# Substitutions in a minibinder for a Flavobacterium lipocalin-like protein

The target is a lipocalin-like domain-containing protein from Flavobacterium.

Target sequence: MKKSIFMLAGIALVACSKKEDSTPTTPEVSVVGKWQKQNVTVTSGKDGSKISEKITTACERNGFIEFTMEKKVTTESYYTQIVNQVESCVKESSSTISSYEYDNGTKKLTVIRPNKTVTVTVEKISSTELELSYTDSDKNNDGVLDKTVEYYIKK

Starting binder: MEEEGEKGIEELIKEYVEKGELEKDPNSLDMMISYDGEEALEAILRRIKNNEPLYKYYLEKAIERLEEEEKKQ

Here is the predicted structure of the unmutated complex.
Amino acid sequence: MKKSIFMLAGIALVACSKKEDSTPTTPEVSVVGKWQKQNVTVTSGKDGSKISEKITTACERNGFIEFTMEKKVTTESYYTQIVNQVESCVKESSSTISSYEYDNGTKKLTVIRPNKTVTVTVEKISSTELELSYTDSDKNNDGVLDKTVEYYIKK
Amino acid sequence: MEEEGEKGIEELIKEYVEKGELEKDPNSLDMMISYDGEEALEAILRRIKNNEPLYKYYLEKAIERLEEEEKKQ
Repeated sequence: MKKSIFMLAGIALVACSKKEDSTPTTPEVSVVGKWQKQNVTVTSGKDGSKISEKITTACERNGFIEFTMEKKVTTESYYTQIVNQVESCVKESSSTISSYEYDNGTKKLTVIRPNKTVTVTVEKISSTELELSYTDSDKNNDGVLDKTVEYYIKK
Repeated sequence: MEEEGEKGIEELIKEYVEKGELEKDPNSLDMMISYDGEEALEAILRRIKNNEPLYKYYLEKAIERLEEEEKKQ
């Protein structure tokens, strides 16, 4: 509320001086939290055209990725099982705790596993939204790795 | 013959994953965080085997590959 009134004043010079006293160095907007995947898009690394989009199913939305203040990351994942024509939602049996680091200058989020690291880019972060991207495949076979973006909301 | 088809399915799935061609089970951040490459492949295979339409699809692809190889002889 007060920040909106502050922006509506329209006098930037006065606003700049007041901004220093209450600097937004507080990490109100951070990767910390439980995040629920909403959808995943893949775009061509060559020309940026949309290749695909997958909307997360109700089953998959039971899951999350959590980044903690202690620099740990955990996941809980669900997938659809169809056996004897009966569909069910199954929780993935594996759950791990890994360490992570986030560099706000480069926007790189690195998850540290025993034998490798996984690095993704934070494309967008707000109090309610997180967008993570990576390039790991050439899904359209054009010789250039494609960009995958996973879209999350805070759970 | 079934054992050969099963090995063919596993090799086909590995090739699809390595090439990024597996449209119904894309790599995802939770998989990359939870598993290394071999464990991820095992998890993907388990999900396919427990999803009868997906299993049938990949079995049919393995059969097609074997038939193409026989025609080359």

Every structure and change in binding here comes from prediction, not measurement.

## Trial 1: R47Y

Consider R47Y in binder helix 3, where arginine rests against target Y79 and forms a salt bridge with target E92. Predicted affinity falls relative to the baseline, the best design so far, which changes only when a trial improves on it. Tyrosine keeps the Y79 contact, so the lost charge pairing is the likely cost.

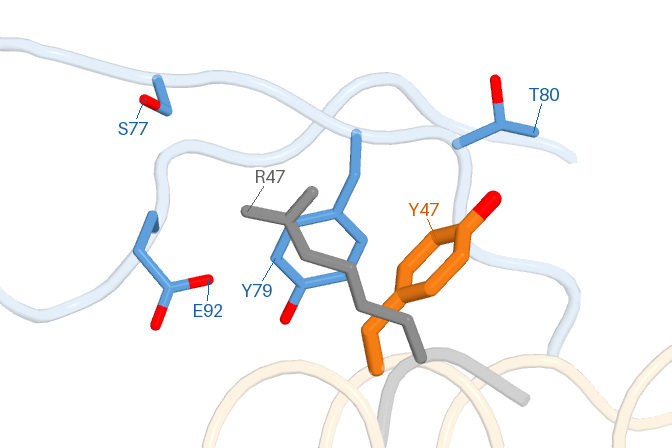
R47Y near target Y79 and E92, with the old side chain gray, the new one orange and target residues blue. Dashes in these pictures mark polar contacts in a single prediction; a bond that most other predictions lack is treated as absent in the text.

## Trial 2: D30N

D30, in binder helix 2, pairs with target K37, touches T75 and hydrogen-bonds to S77. If it becomes asparagine, the complex is predicted to form about as readily, and the baseline stays. Only the S77 bond survives, but a new backbone bond from binder P26 to K37 may compensate.

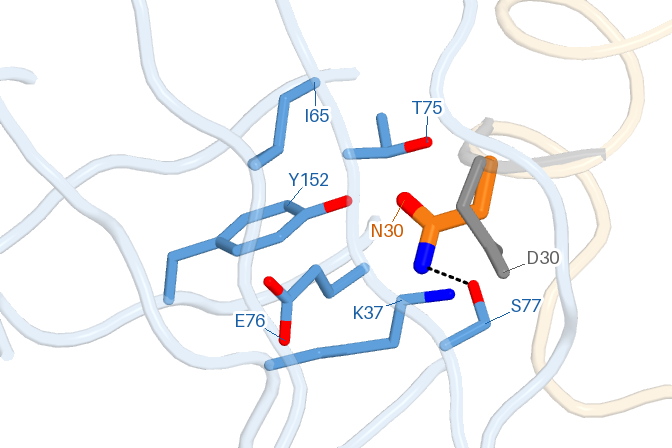
D30N among target K37, T75 and S77.

## Trial 3: Y35K and E52V

Binder loop residue Y35 contacts target E92 and S94. E52, in binder helix 4, lies along target I82 to Q85, bonding backbone to backbone with I82. The Y35K, E52V variant is predicted to bind far less tightly. It has no reliable placement, so neither substitution can be singled out.

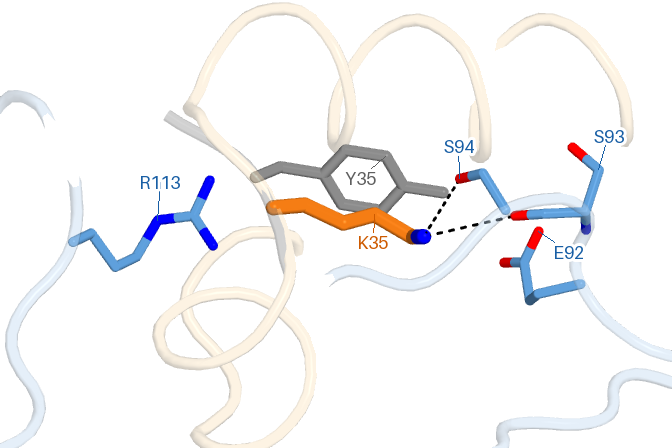
Y35K near target E92, S94 and R113.

## Trial 4: D36N and N51T

In the binder's loops, D36 grazes target R113, N115 and K116, while N51 leans on target I82. Predicted affinity after D36N and N51T: greatly reduced. No dependable pose emerges to explain why.

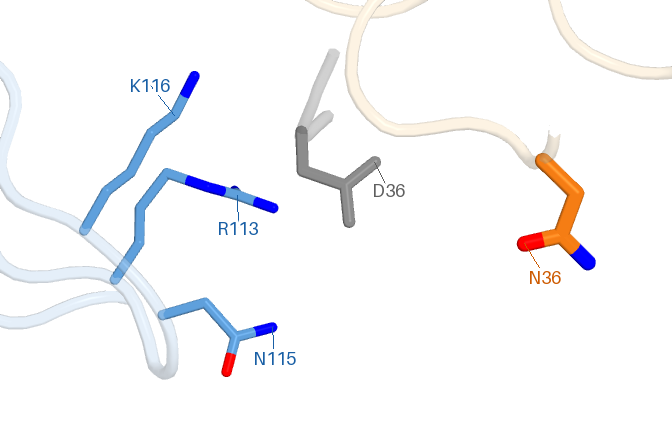
D36N, overlaid on the earlier pose, near target R113, N115 and K116.

## Trial 5: P26L and E52P

Consider P26L, at a binder loop position without steady contacts, together with E52P, beside target I82. Predicted affinity drops sharply, and the pose is uncertain. Proline lacks a backbone NH, which could disrupt pairing with I82, though P26L may contribute.

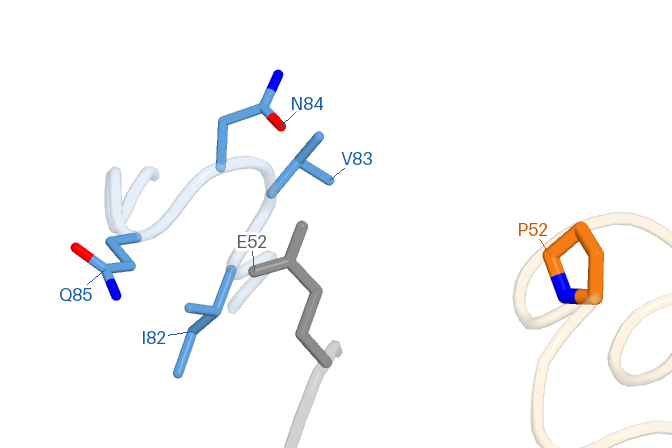
E52P, overlaid on the earlier pose, beside target I82 to Q85.

## Trial 6: E52Y

Binder E52 touches target I82 and V83 and hydrogen-bonds to the backbone of N84 and Q85. If it alone becomes tyrosine, the complex is expected to form far less readily. No convincing pose remains; perhaps the bulky ring cannot reproduce glutamate's hydrogen bonds.

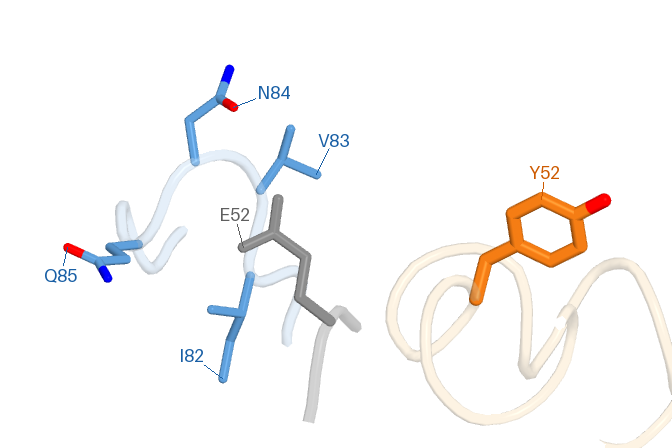
E52Y, overlaid on the earlier pose, beside target I82 to Q85.

## Trial 7: E21D and E52V

Binder loop residue E21 has no lasting contact, while E52 holds the stretch around target I82. The E21D, E52V variant is predicted to bind less tightly. The pose shifts: D21 brushes target T57 and T80, V52 has no steady partner, and binder N50 and N51 release I82. That loosening probably explains the decline.

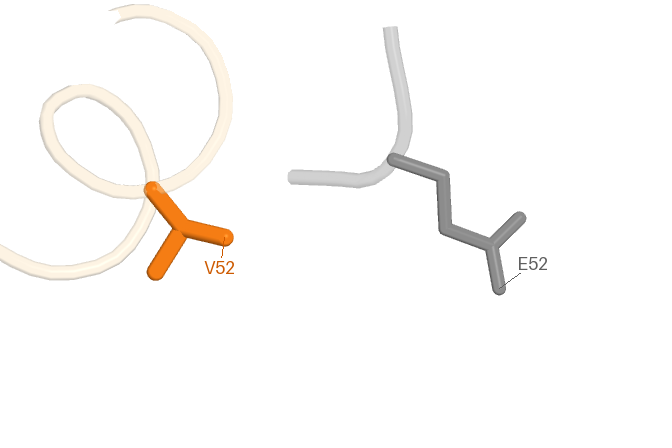
E52V, with the old binder overlaid on the new pose and no target residue close enough to draw.

## Trial 8: K19Q and N51V

K19, in binder helix 1, makes no steady contact; binder N51 sits against target I82. Computed affinity after K19Q and N51V: much reduced. Without a trustworthy pose the cause is unclear, though a branched side chain may suit the turn at 51 poorly.

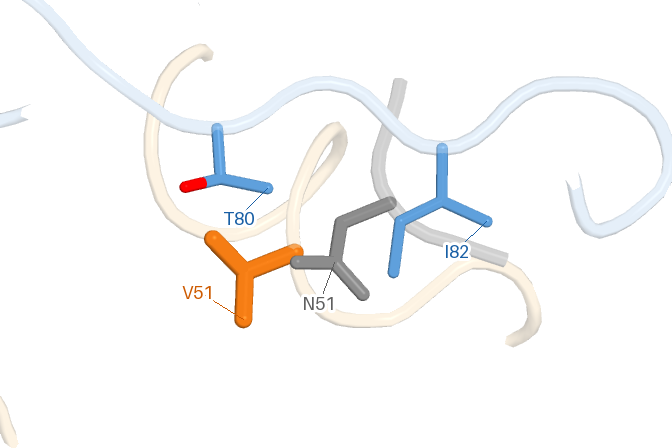
N51V near target T80 and I82.

## Trial 9: I33F and N50A

Consider I33F with N50A. In binder helix 2, I33 nestles against target I65, T75 and V111. In helix 3, N50 touches target Q81 and pairs backbones with I82. Predicted affinity rises, and both substitutions enter the baseline.

F33 keeps I65 and V111, trades T75 for target F67 and V118, and moves its backbone bond from target R113 to S98. A50 preserves its predecessor's contacts, while binder L29 leaves I65 and packs against target V120, Y134 and E150. The larger ring plausibly fills this hydrophobic patch better, but neither substitution is tested alone.

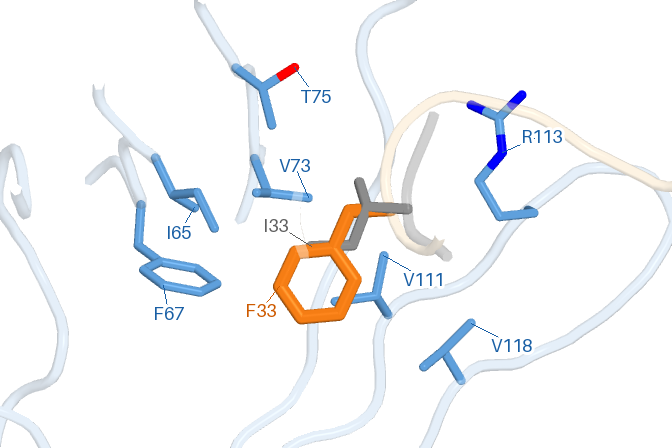
I33F among target I65, F67, V111 and V118.

## Trial 10: S34T

S34, in binder helix 2, hydrogen-bonds to target T75 and, through its backbone, to R113. If it becomes threonine, the complex is predicted to form more readily, so T34 joins the baseline. The contacts are unchanged and do not explain the gain; the added methyl might help orient the hydroxyl.

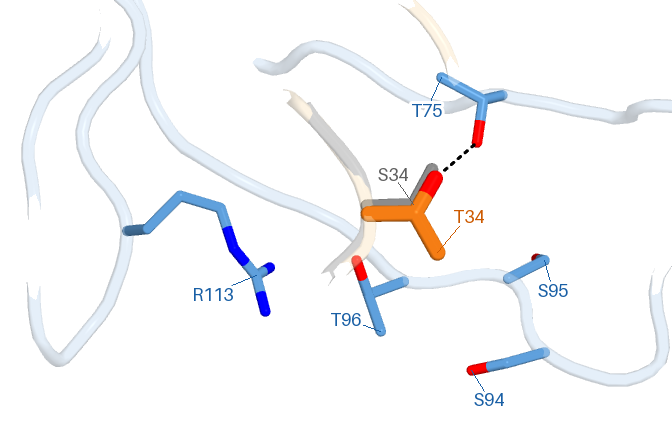
S34T near target T75, T96 and R113.

## Trial 11: N51M

Binder N51 links helices 3 and 4 and touches target I82. The N51M variant is predicted to bind far less tightly. Methionine finds no steady contact, and binder A50 and E52 both lose their backbone bonds to I82, suggesting that asparagine supports the turn's shape.

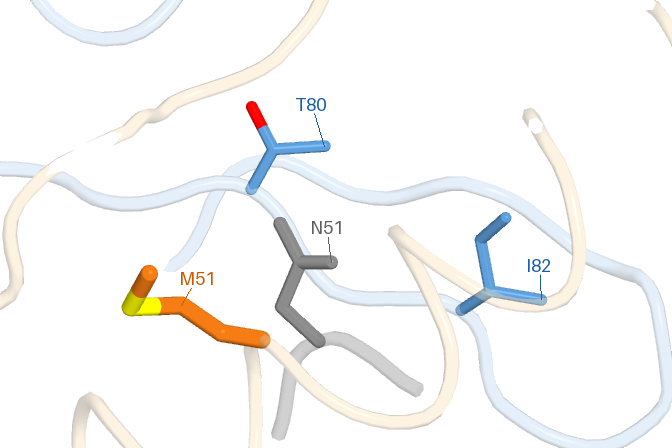
N51M near target T80 and I82.

## Trial 12: E23N and N27I

In the binder loop before helix 2, E23 touches target I51 and N27 has no regular partner. Predicted affinity after E23N and N27I: greatly reduced. N23 only skims target K54, and I27 target Y134. Binder N51 and P53 lose target I82, hinting at a disturbance beyond the loop.

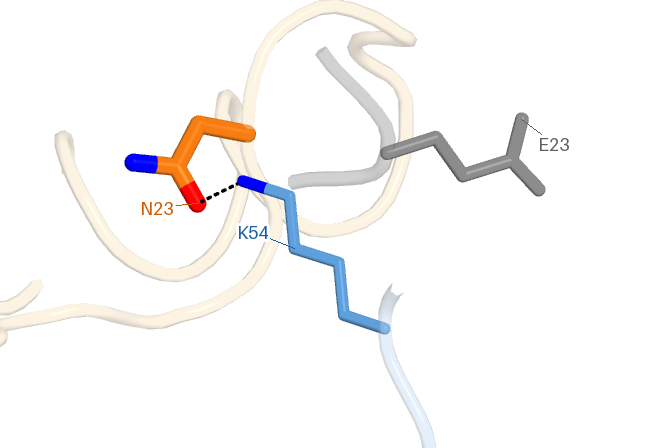
E23N near target K54, with the old binder overlaid on the new pose.

## Trial 13: D25K and N51M

Consider D25K with N51M, replacing binder loop residues that form a salt bridge with target K139 and touch I82, respectively. Predicted affinity falls steeply. K25 loses the bridge, as expected for like charges. M51 does touch target T80 and I82 here, yet binder E52 again loses its backbone bond, so packing seems a poor replacement for that pairing.

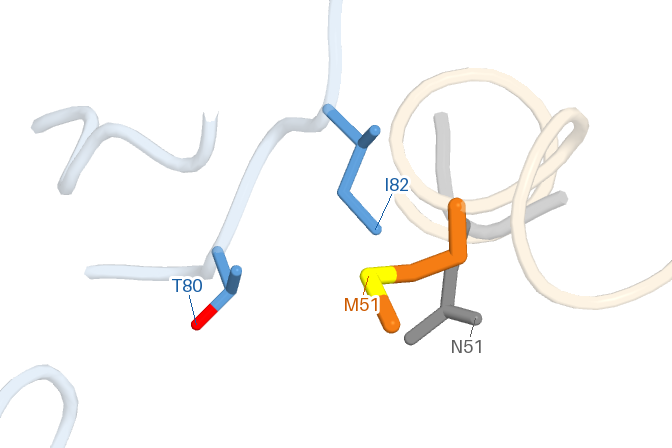
N51M beside target T80 and I82.

## Trial 14: E23N and K24G

Binder E23 rests on target I51, and neighboring K24 has no steady contact. If they become asparagine and glycine, the complex is expected to form less readily. N23 now touches target Y79 and T80 and bonds to T80's backbone. Leaving I51, or glycine's flexibility, may outweigh those gains.

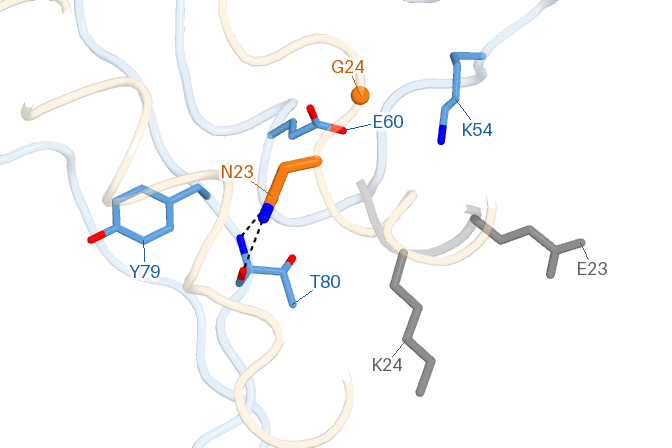
E23N and K24G near target K54, Y79 and T80, with the old binder overlaid on the new pose.

## Trial 15: R46N and A50T

In binder helix 3, R46 forms a salt bridge with target E92, and A50 pairs backbones with target I82. The R46N, A50T variant is predicted to bind less tightly. T50 keeps the pairing and touches target Q81, while N46 merely grazes target Y79. The missing bridge is a plausible cause, though it is not isolated.

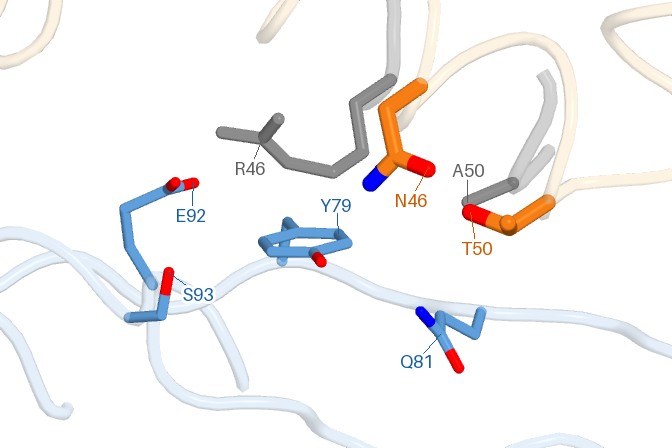
R46N and A50T near target Y79, Q81 and E92.

## Trial 16: E23K and A50L

Binder E23 meets target I51, and binder A50 bonds to target I82. Modelled affinity after E23K and A50L: reduced. L50 retains that bond and reaches target Q81, but K23 has no stable contact, which may be the cost.

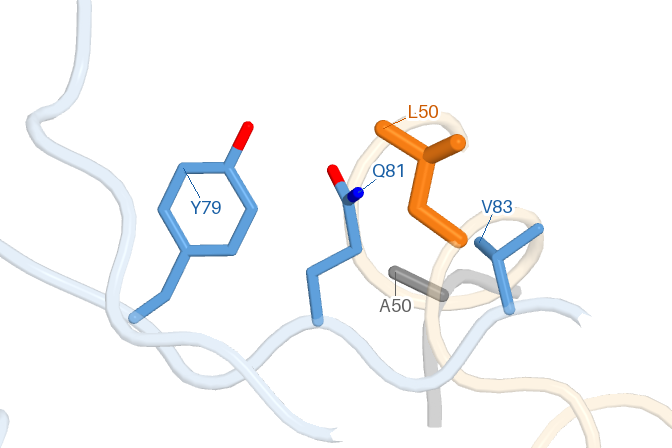
A50L near target Y79, Q81 and V83.

## Trial 17: E23D and L29F

Consider E23D with L29F. Binder E23 touches target I51, while L29, in helix 2, fits against target V120, L132, Y134 and E150. Predicted affinity is far lower. Both positions lose their packing, F29 makes only a backbone bond to target K37, and binder D25 loses its salt bridge. The ring may be too bulky here, though E23D could share responsibility.

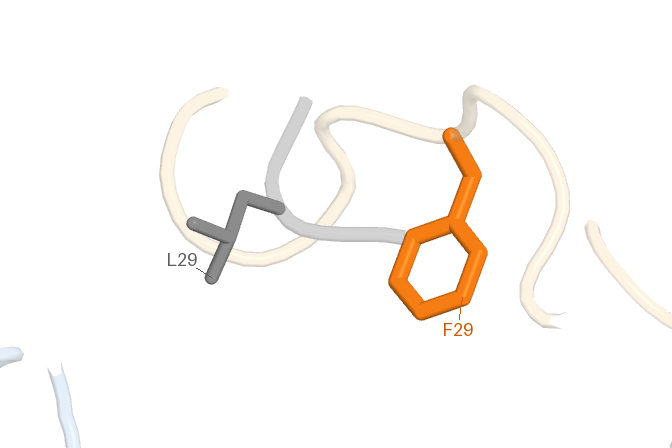
L29F, with the old binder overlaid on the new pose and no target residue close enough to draw.

## Trial 18: N27I

Binder loop residue N27 has no steady target contact. If it alone becomes isoleucine, the complex is predicted to form less readily. I27 scarcely reaches target Y134, while binder D30 loses target T75 and binder D36 its bond to target N115. The effect is probably indirect, through loop shape.

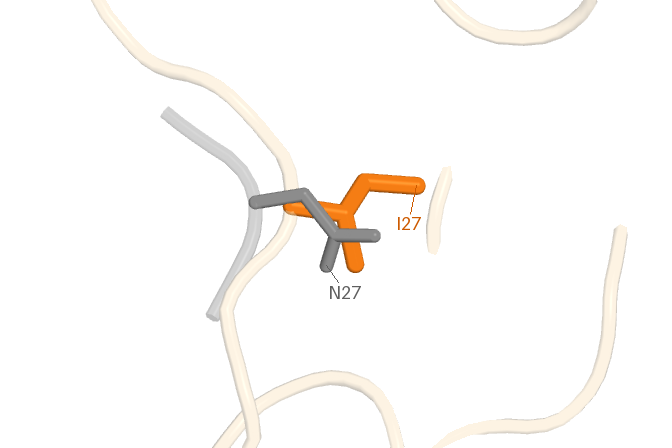
N27I, with no target residue close enough to draw.

## The resulting design

The best design carries I33F, S34T and N50A. It is predicted to bind far better than the start, with a confidently modelled interface.

Final binder: MEEEGEKGIEELIKEYVEKGELEKDPNSLDMMFTYDGEEALEAILRRIKANEPLYKYYLEKAIERLEEEEKKQ

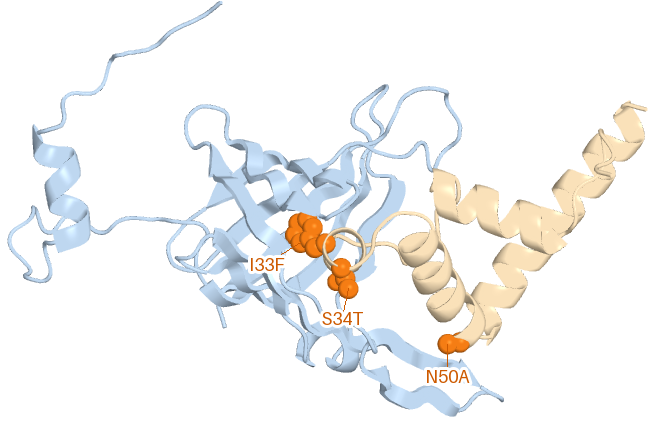
The final complex, with the target pale blue, the binder pale orange and the substituted side chains as orange spheres.

## What this target wants

The predictions favor a hydrophobic face on binder helix 2, with L29, M32 and F33 covering target strand residues including I65, V111, V118 and Y134. Beside them, threonine is preferred to serine at binder position 34 for the site next to target T75. Position 30 tolerates aspartate or asparagine, both bonding to target S77.

They also favor binder arginines at 46 and 47 facing target E92, and a turn that pairs backbones with target I82. Alanine suffices at binder position 50, but every variant replacing N51 or E52 fares worse.

Avoid disturbing that turn or removing those arginines, and be wary of added bulk at binder position 29. The loop holding binder E23, D25 and N27 deserves care too: replacing even a residue with no steady contact can lower predicted affinity.